# Editing an antibody Fv against ribonuclease VapC

The target, bacterial ribonuclease VapC: MAVVDSGPLIAALNRADPHHRSCLEILTSLRHDVVVPALCVAEVAYLIGRRLGAEVEASFLAGLQALDVQGPSPEDWPPVAELVRRFADLPLGGTDASVVVLAERLEADHLVTLDRCHFSVVRPRGVEVLFPKRGG

The starting Fv, whose residues are always tagged HC (heavy) or LC (light) and numbered sequentially along each chain: VH: EVQLVESGGGLVQPGGSLRLSCAASGFTFSRQLMNWVRQAPGKGLEWVGFIRSKSRGSTTEYSTSVKGRFTISRDNSKNTLYLQMNSLRAEDTAVYYCARSTFVFALNFWGQGTLVTVSS VL: DIQMTQSPSSLSASVGDRVTITCRASSSINTLHWYQQKPGKAPKLLIYDIDSLQSGVPSRFSGSGSGTDYTLTISSLQPEDFATYYCQQNFSSPPTFGQGTKLEIK

Modelled complex:
Amino acid sequence: MAVVDSGPLIAALNRADPHHRSCLEILTSLRHDVVVPALCVAEVAYLIGRRLGAEVEASFLAGLQALDVQGPSPEDWPPVAELVRRFADLPLGGTDASVVVLAERLEADHLVTLDRCHFSVVRPRGVEVLFPKRGG
Amino acid sequence: EVQLVESGGGLVQPGGSLRLSCAASGFTFSRQLMNWVRQAPGKGLEWVGFIRSKSRGSTTEYSTSVKGRFTISRDNSKNTLYLQMNSLRAEDTAVYYCARSTFVFALNFWGQGTLVTVSS
Amino acid sequence: DIQMTQSPSSLSASVGDRVTITCRASSSINTLHWYQQKPGKAPKLLIYDIDSLQSGVPSRFSGSGSGTDYTLTISSLQPEDFATYYCQQNFSSPPTFGQGTKLEIK
Repeated sequence: MAVVDSGPLIAALNRADPHHRSCLEILTSLRHDVVVPALCVAEVAYLIGRRLGAEVEASFLAGLQALDVQGPSPEDWPPVAELVRRFADLPLGGTDASVVVLAERLEADHLVTLDRCHFSVVRPRGVEVLFPKRGG
Repeated sequence: EVQLVESGGGLVQPGGSLRLSCAASGFTFSRQLMNWVRQAPGKGLEWVGFIRSKSRGSTTEYSTSVKGRFTISRDNSKNTLYLQMNSLRAEDTAVYYCARSTFVFALNFWGQGTLVTVSS
Repeated sequence: DIQMTQSPSSLSASVGDRVTITCRASSSINTLHWYQQKPGKAPKLLIYDIDSLQSGVPSRFSGSGSGTDYTLTISSLQPEDFATYYCQQNFSSPPTFGQGTKLEIK
């Protein structure tokens, strides 16, 4: 089971992105059980709407009905806040912290991200961070 | 390995009822949007309806040709998708497939199909 | 409903030929999928999201298009490519399929 960050979602919607093919395959593969963090949805929708227009944004939002979208449970908010405090100098934002906490709570095998800056440093316990490859 | 196996097809009279099953394995069934698609003999493909994942409330949508007569349900504890067909008509004669959707609504895996024949 | 119209309805071609099948939507769409169906078998996803190959599909298959006009191309036809091909949109509910293109090998 994989938790998928905003970067790969954006790449899967943008045909010109060098990671487009690999990210789209992860989201549509029979071999992947995918969860989308709810806090990432707003960021993806905003950037896709600005970069690719309203029709692509609408297609993304409609596609969420076919994905497992999960937000923080009430019990997740204290660990989210703790991560933000712990990595304040990075900084780690609340959205990225929520991705880490969700991946840990769901016991994900992978966290899929394009953000090497944050996720080379911040690692969910027991979760392998996967950086999709360029091209393909 | 991913498997989808339909069952429950057969001969039924007009106005009758039939329930189809689709047994799923090799993936987390409860997380997936699942479809029914049918194909009348010698004809093309027609979408029948879908049921959303557990986390999306297992809500359903139907084509206008079957709405009100057919009901899609799922039993996530048994990894099984169902199609309850009521008030059957001759035009419902088809092979019925279950299929898994992706977030781009491609049907990336299909069962083998089960034949429903509605005839006097 | 968005109607999908395929051309041609059928064609015959020889092994090694380049084959093109077209699909036209009644209004503009932003994604489209292609399926292959052999006699007596379930459809199989071939290309998704216009131009992405499904795992296990040979590279001789490709897809392209935008707006209302989309194509499936087989660059060098093989004997196992004898099948009926369907396009499918899900840009607008309900999902709809083209009527199919039957490909016969000469």

However plausible, the structures and binding effects here are computed predictions, not measurements.

## 1. HC R52A, HC S55G and LC Y48A

In the starting design, our first incumbent, HC Arg52 hydrogen-bonds to target Gln65 and HC Ser55 to Asp68. LC Tyr48 rests against Leu24 and bonds to Thr28.

In silico, this variant's affinity falls far below the incumbent's. No reliable bound structure emerges, plausibly because three contacting side chains are cut back together.

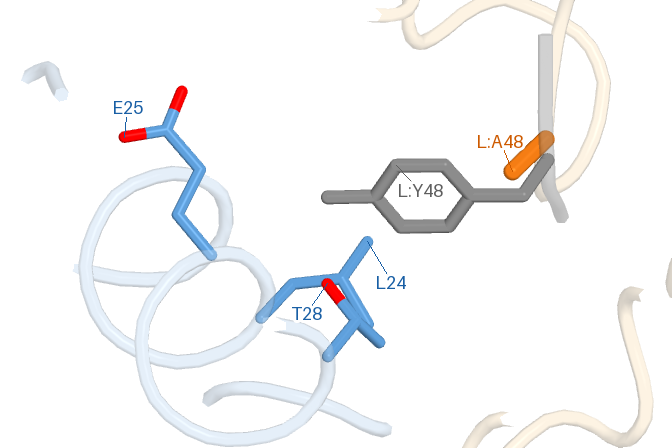
LC Y48A near target Leu24, Glu25 and Thr28, with the old side chain gray, the new one orange and target residues blue. Dashes in these pictures mark polar contacts in a single prediction; the description keeps to bonds found in a majority of the models.

## 2. HC T28S and HC R56H

HC Thr28 hydrogen-bonds to target Asp33, while HC Arg56 only grazes Leu64, Gln65, Leu67 and Val69.

If I had to sum up the prediction, it would be "far better", and both edits carry forward. HC Ser28 touches Asp33 without the bond. HC His56 lies against Gln65 and bonds to the backbones of Leu64 and Leu67, suggesting that a compact polar ring fits where flexible arginine does not settle.

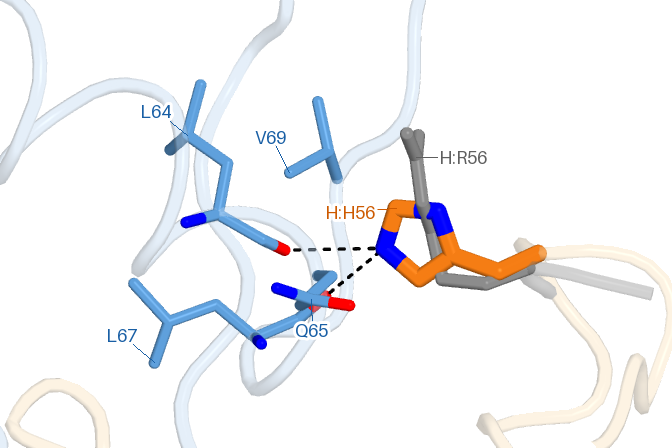
HC R56H beside target Leu64, Gln65, Leu67 and Val69.

## 3. HC S28A and HC R100K

HC Ser28 contacts target Asp33, and HC Arg100 leans on Leu30.

According to the prediction, the variant holds the target about equally well, so the incumbent stays. Both contacts survive, and apparently need neither the hydroxyl nor the guanidinium group.

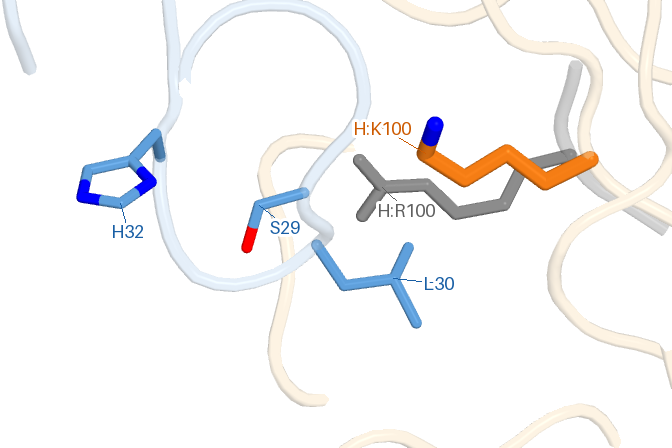
HC R100K near target Ser29, Leu30 and His32.

## 4. HC R31K and HC F103K

HC Arg31 forms salt bridges with target Asp33 and Asp68. HC Phe103 nestles among Leu13, Leu24, Leu27, Gly63 and Leu67.

Computed affinity drops steeply relative to the incumbent. The binder docks differently: HC Lys31 finds no lasting partner, and HC Lys103 meets Asp33. Burying a charge among leucines is probably costly, though the lost salt bridges may matter too.

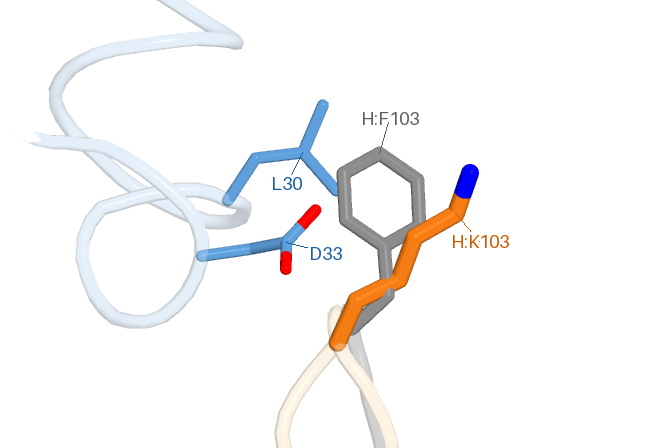
HC F103K near target Leu30 and Asp33, with the old binder overlaid on the new pose.

## 5. HC S53N, HC V104F and LC S52Y

HC Ser53 has no consistent partner. HC Val104 skims target Leu24 and Thr28, and LC Ser52 just reaches Leu24.

In a word, the prediction is "better", and this becomes the incumbent. HC Asn53 bonds to the Leu67 backbone, and HC Phe104 covers Leu24 and Thr28. LC Tyr52 lies against Leu24 and hydrogen-bonds to Arg15 and His20. Larger side chains seem to fill unused space, although we cannot apportion the credit.

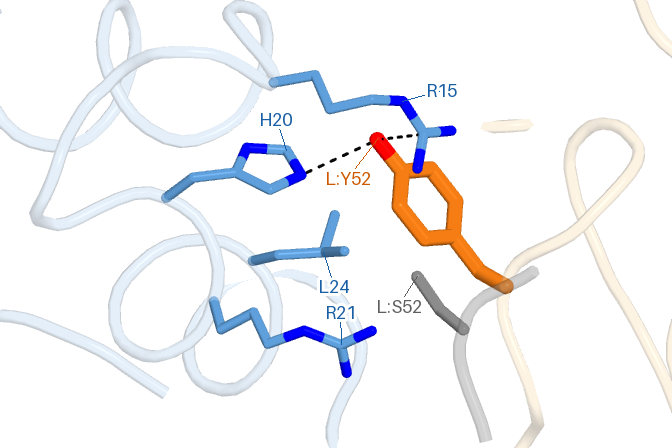
LC S52Y with target Arg15, His20, Arg21 and Leu24.

## 6. HC R52N and LC D51E

HC Arg52 lies along target Gln65 and bonds to it. LC Asp51 forms a salt bridge with Arg15.

These edits are predicted to make the binder far worse at holding the target. LC Glu51 keeps the bridge, while HC Asn52 retains only a bond to the Gln65 backbone. Losing arginine's reach is the likelier cause, though the longer acid could contribute.

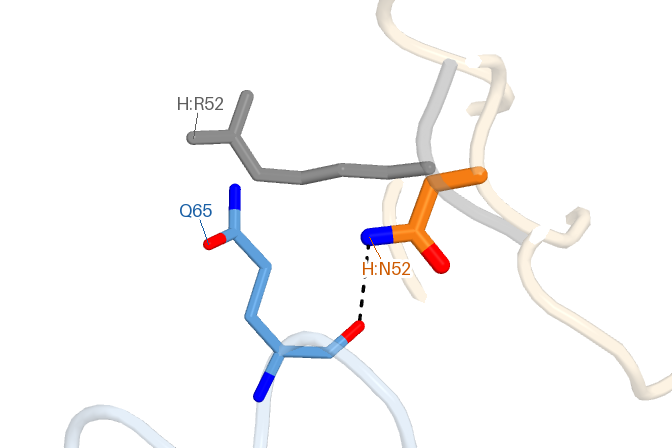
HC R52N beside target Gln65.

## 7. HC R31S, HC F103L and LC D51Q

HC Arg31 pairs with target Asp33 and Asp68, and LC Asp51 with Arg15. HC Phe103 now sits against Leu13, Phe60, Gly63 and Leu67.

Modelled affinity declines sharply from the incumbent's. The salt bridges give way to hydrogen bonds, from HC Ser31 to Asp68 and LC Gln51 to Arg15, and HC Leu103 contacts only Leu27. Both weaker charge pairing and poorer hydrophobic filling could be responsible.

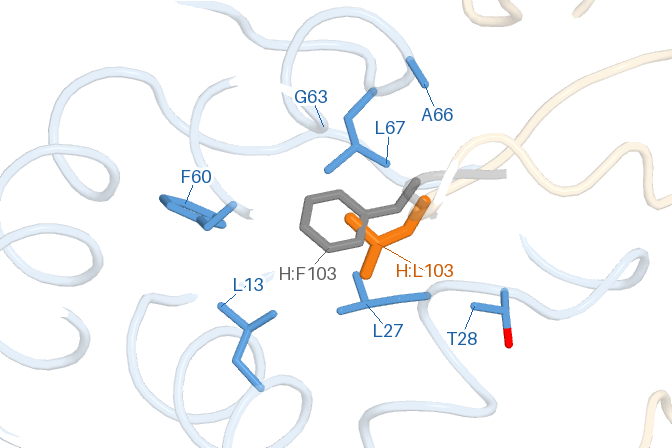
HC F103L amid target Leu13, Leu27, Phe60, Gly63 and Leu67.

## 8. HC R52T, HC S55W and LC F91Y

HC Arg52 engages target Gln65, HC Ser55 bonds to Asp68 and the Val69 backbone, and LC Phe91 brushes Glu55.

I would sum up this prediction as "far worse". HC Trp55 spreads onto Val69 and Gln70, and LC Tyr91 bonds to Glu55. These gains presumably cannot repay the losses: HC Thr52 hardly reaches Gln65, HC Trp55 gives up Asp68, and HC Arg31 loses its bridge to Asp33.

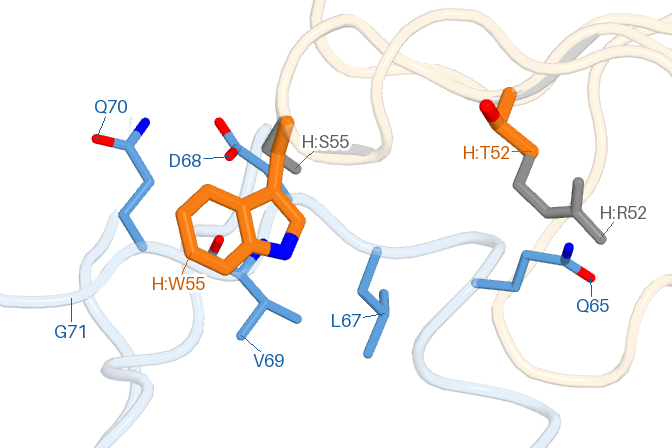
HC S55W and HC R52T near target Gln65, Asp68, Val69 and Gln70.

## 9. HC T102S and HC F105L

HC Thr102 lightly contacts target Thr28 and Ala66, and HC Phe105 lies across Ala62, Gly63 and Gln65.

The prediction has this variant holding the target better, making it the incumbent. HC Ser102 grazes Ala66, and HC Leu105 keeps only Gln65. The contacts do not explain the gain.

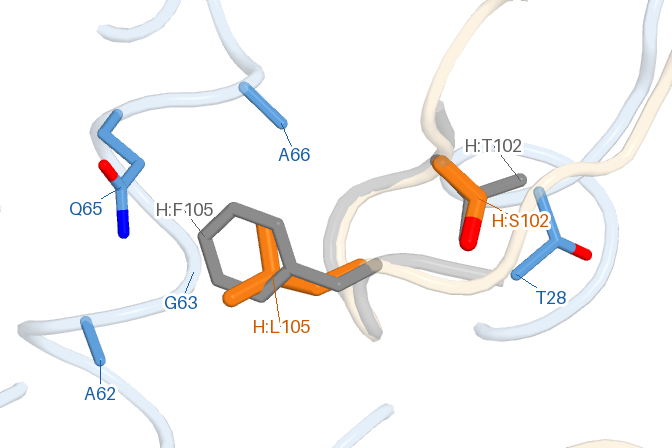
HC F105L and HC T102S near target Thr28, Ala62, Gly63, Gln65 and Ala66.

## 10. HC N53I and HC F109W

HC Asn53 bonds to the backbone of target Leu67, and HC Phe109 rests on Leu30.

In silico, affinity declines relative to the incumbent. HC Trp109 keeps Leu30. HC Ile53 touches Asp68, but its side chain cannot hydrogen-bond, and neighbouring bonds to the Leu64 and Val69 backbones also vanish. The loop's polar network probably suffers.

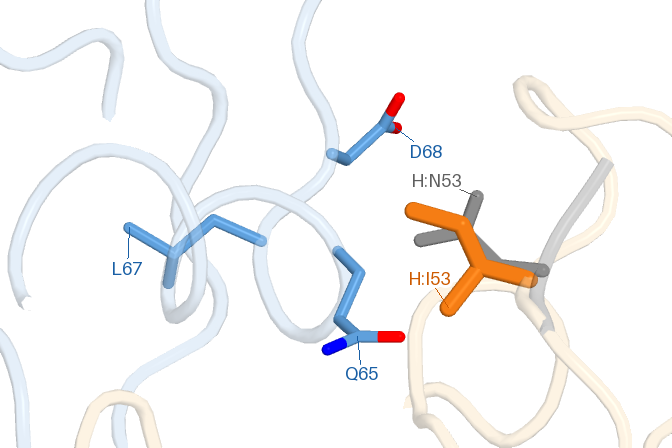
HC N53I beside target Gln65, Leu67 and Asp68.

## 11. HC S102A, HC A106S and LC Y52N

HC Ser102 skims target Ala66, HC Ala106 has no regular partner, and LC Tyr52 engages Arg15, His20 and Leu24.

My word for the predicted result is "worse". The HC edits leave their own contacts unchanged, whereas LC Asn52 retains only Leu24. Asparagine is probably too short to replace tyrosine here.

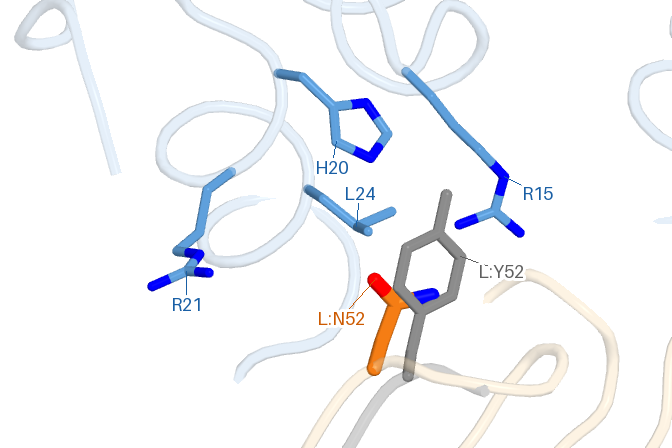
LC Y52N with target Arg15, His20, Arg21 and Leu24.

## 12. HC R100D and HC N108D

HC Arg100 and HC Asn108 both lean on target Leu30.

The variant is predicted to be about as good at holding the target, and the incumbent stays. Both aspartates form salt bridges with the target's Arg31, and HC Asp100 bonds to His32. Lost packing around Leu30 may cancel these gains.

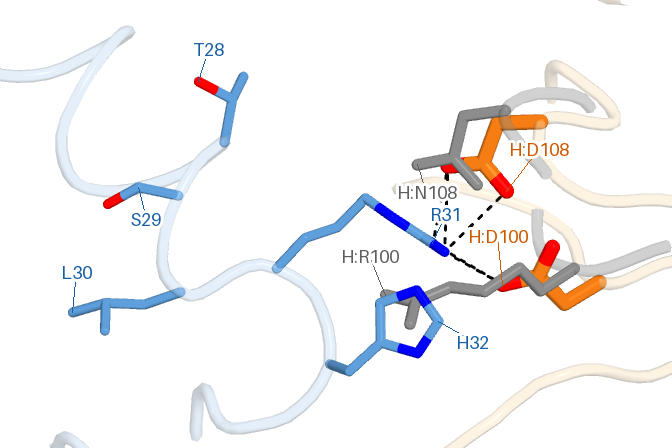
HC R100D and HC N108D near target Leu30, Arg31 and His32.

## 13. HC S28L and LC N30Y

HC Ser28 now scarcely meets target Asp33, while LC Asn30 hydrogen-bonds to Glu55 and Ser59.

Computed affinity ends up far below the incumbent's. HC Leu28 contacts Met1 and Asp33, but HC Arg31 loses its Asp33 bridge. LC Tyr30 touches Glu55 without either hydrogen bond. Bulk may displace useful polar interactions at both sites.

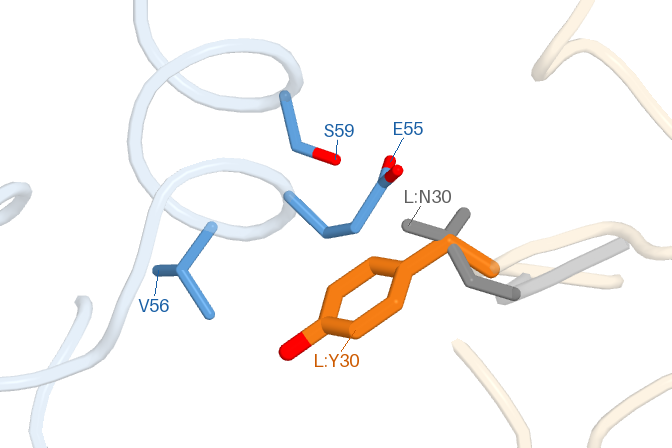
LC N30Y beside target Glu55, Val56 and Ser59.

## 14. HC R52D, HC L105Q and LC Y48W

HC Arg52 bonds to target Gln65, HC Leu105 rests against that same residue, and LC Tyr48 contacts Thr28.

In brief, the prediction is "far worse". With no trustworthy bound structure, the cause stays open, although every variant replacing HC Arg52 has fared badly.

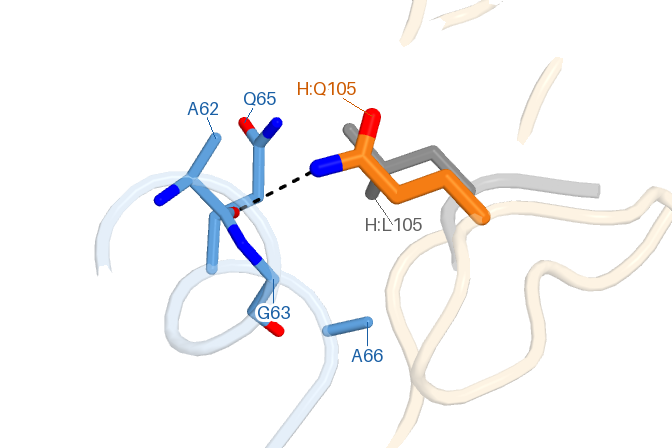
HC L105Q near target Ala62, Gly63, Gln65 and Ala66.

## 15. HC S28T and LC D51T

HC Ser28 grazes target Asp33, and LC Asp51 forms its salt bridge with Arg15.

According to the prediction, the hold on the target is about the same, so the incumbent remains. Each threonine hydrogen-bonds to its predecessor's partner. The Arg15 bridge may be dispensable, or new bonds may offset its loss.

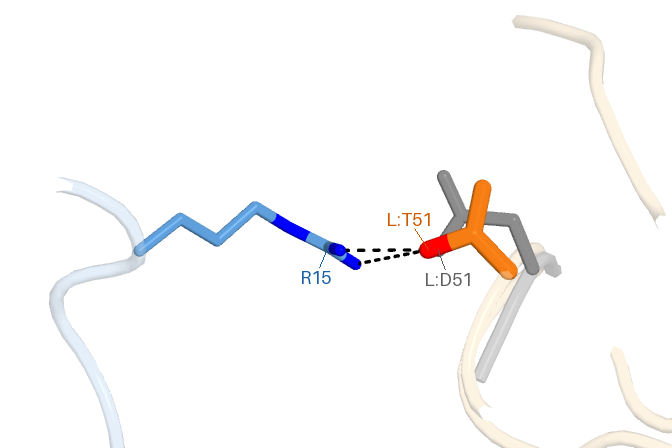
LC D51T beside target Arg15.

## What VapC wants from a binder

The best design is variant 9, predicted to bind far better than the start. It carries T28S, S53N, R56H, T102S, V104F and F105L on HC, and S52Y on LC.

Its sequence: VH: EVQLVESGGGLVQPGGSLRLSCAASGFSFSRQLMNWVRQAPGKGLEWVGFIRNKSHGSTTEYSTSVKGRFTISRDNSKNTLYLQMNSLRAEDTAVYYCARSSFFLALNFWGQGTLVTVSS VL: DIQMTQSPSSLSASVGDRVTITCRASSSINTLHWYQQKPGKAPKLLIYDIDYLQSGVPSRFSGSGSGTDYTLTISSLQPEDFATYYCQQNFSSPPTFGQGTKLEIK

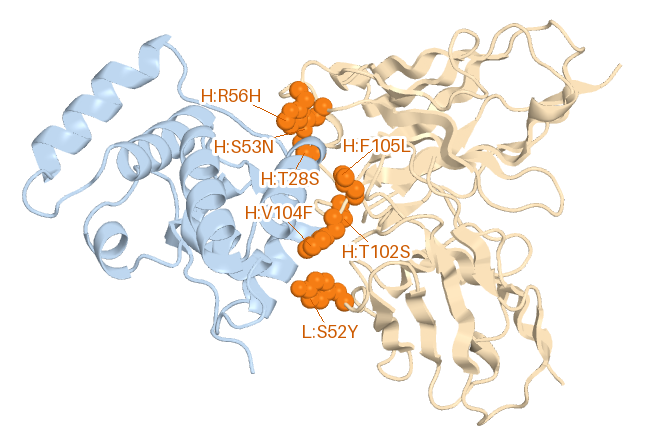
The final complex, with the target pale blue, the binder pale orange and side chains that differ from the start as orange spheres.

Because edits always come in groups, each position's role is an inference. The predictions favor a hydrophobic centre: an aromatic ring at HC 103 against target Leu13, Phe60 and Leu67, another at HC 104 over Leu24 and Thr28, and the smaller leucine at HC 105.

Around it, they favor well-placed polar groups. HC Arg31 bridges Asp33 and Asp68, and HC Arg52 reaches Gln65. HC Asn53, HC Ser55 and HC His56 bond to the target backbone at Leu64, Leu67 and Val69. LC Tyr52 spans Arg15 and His20, LC Asn30 bonds to Glu55 and Ser59, and LC Tyr48 rests on Thr28.

HC 100 and HC 108 appear tolerant, as does HC 28 while it stays small. The predictions disfavor charge at HC 103, replacing HC Arg31 or HC Arg52, and trading compact hydrogen-bonding side chains for bulky ones, even when that adds new contacts.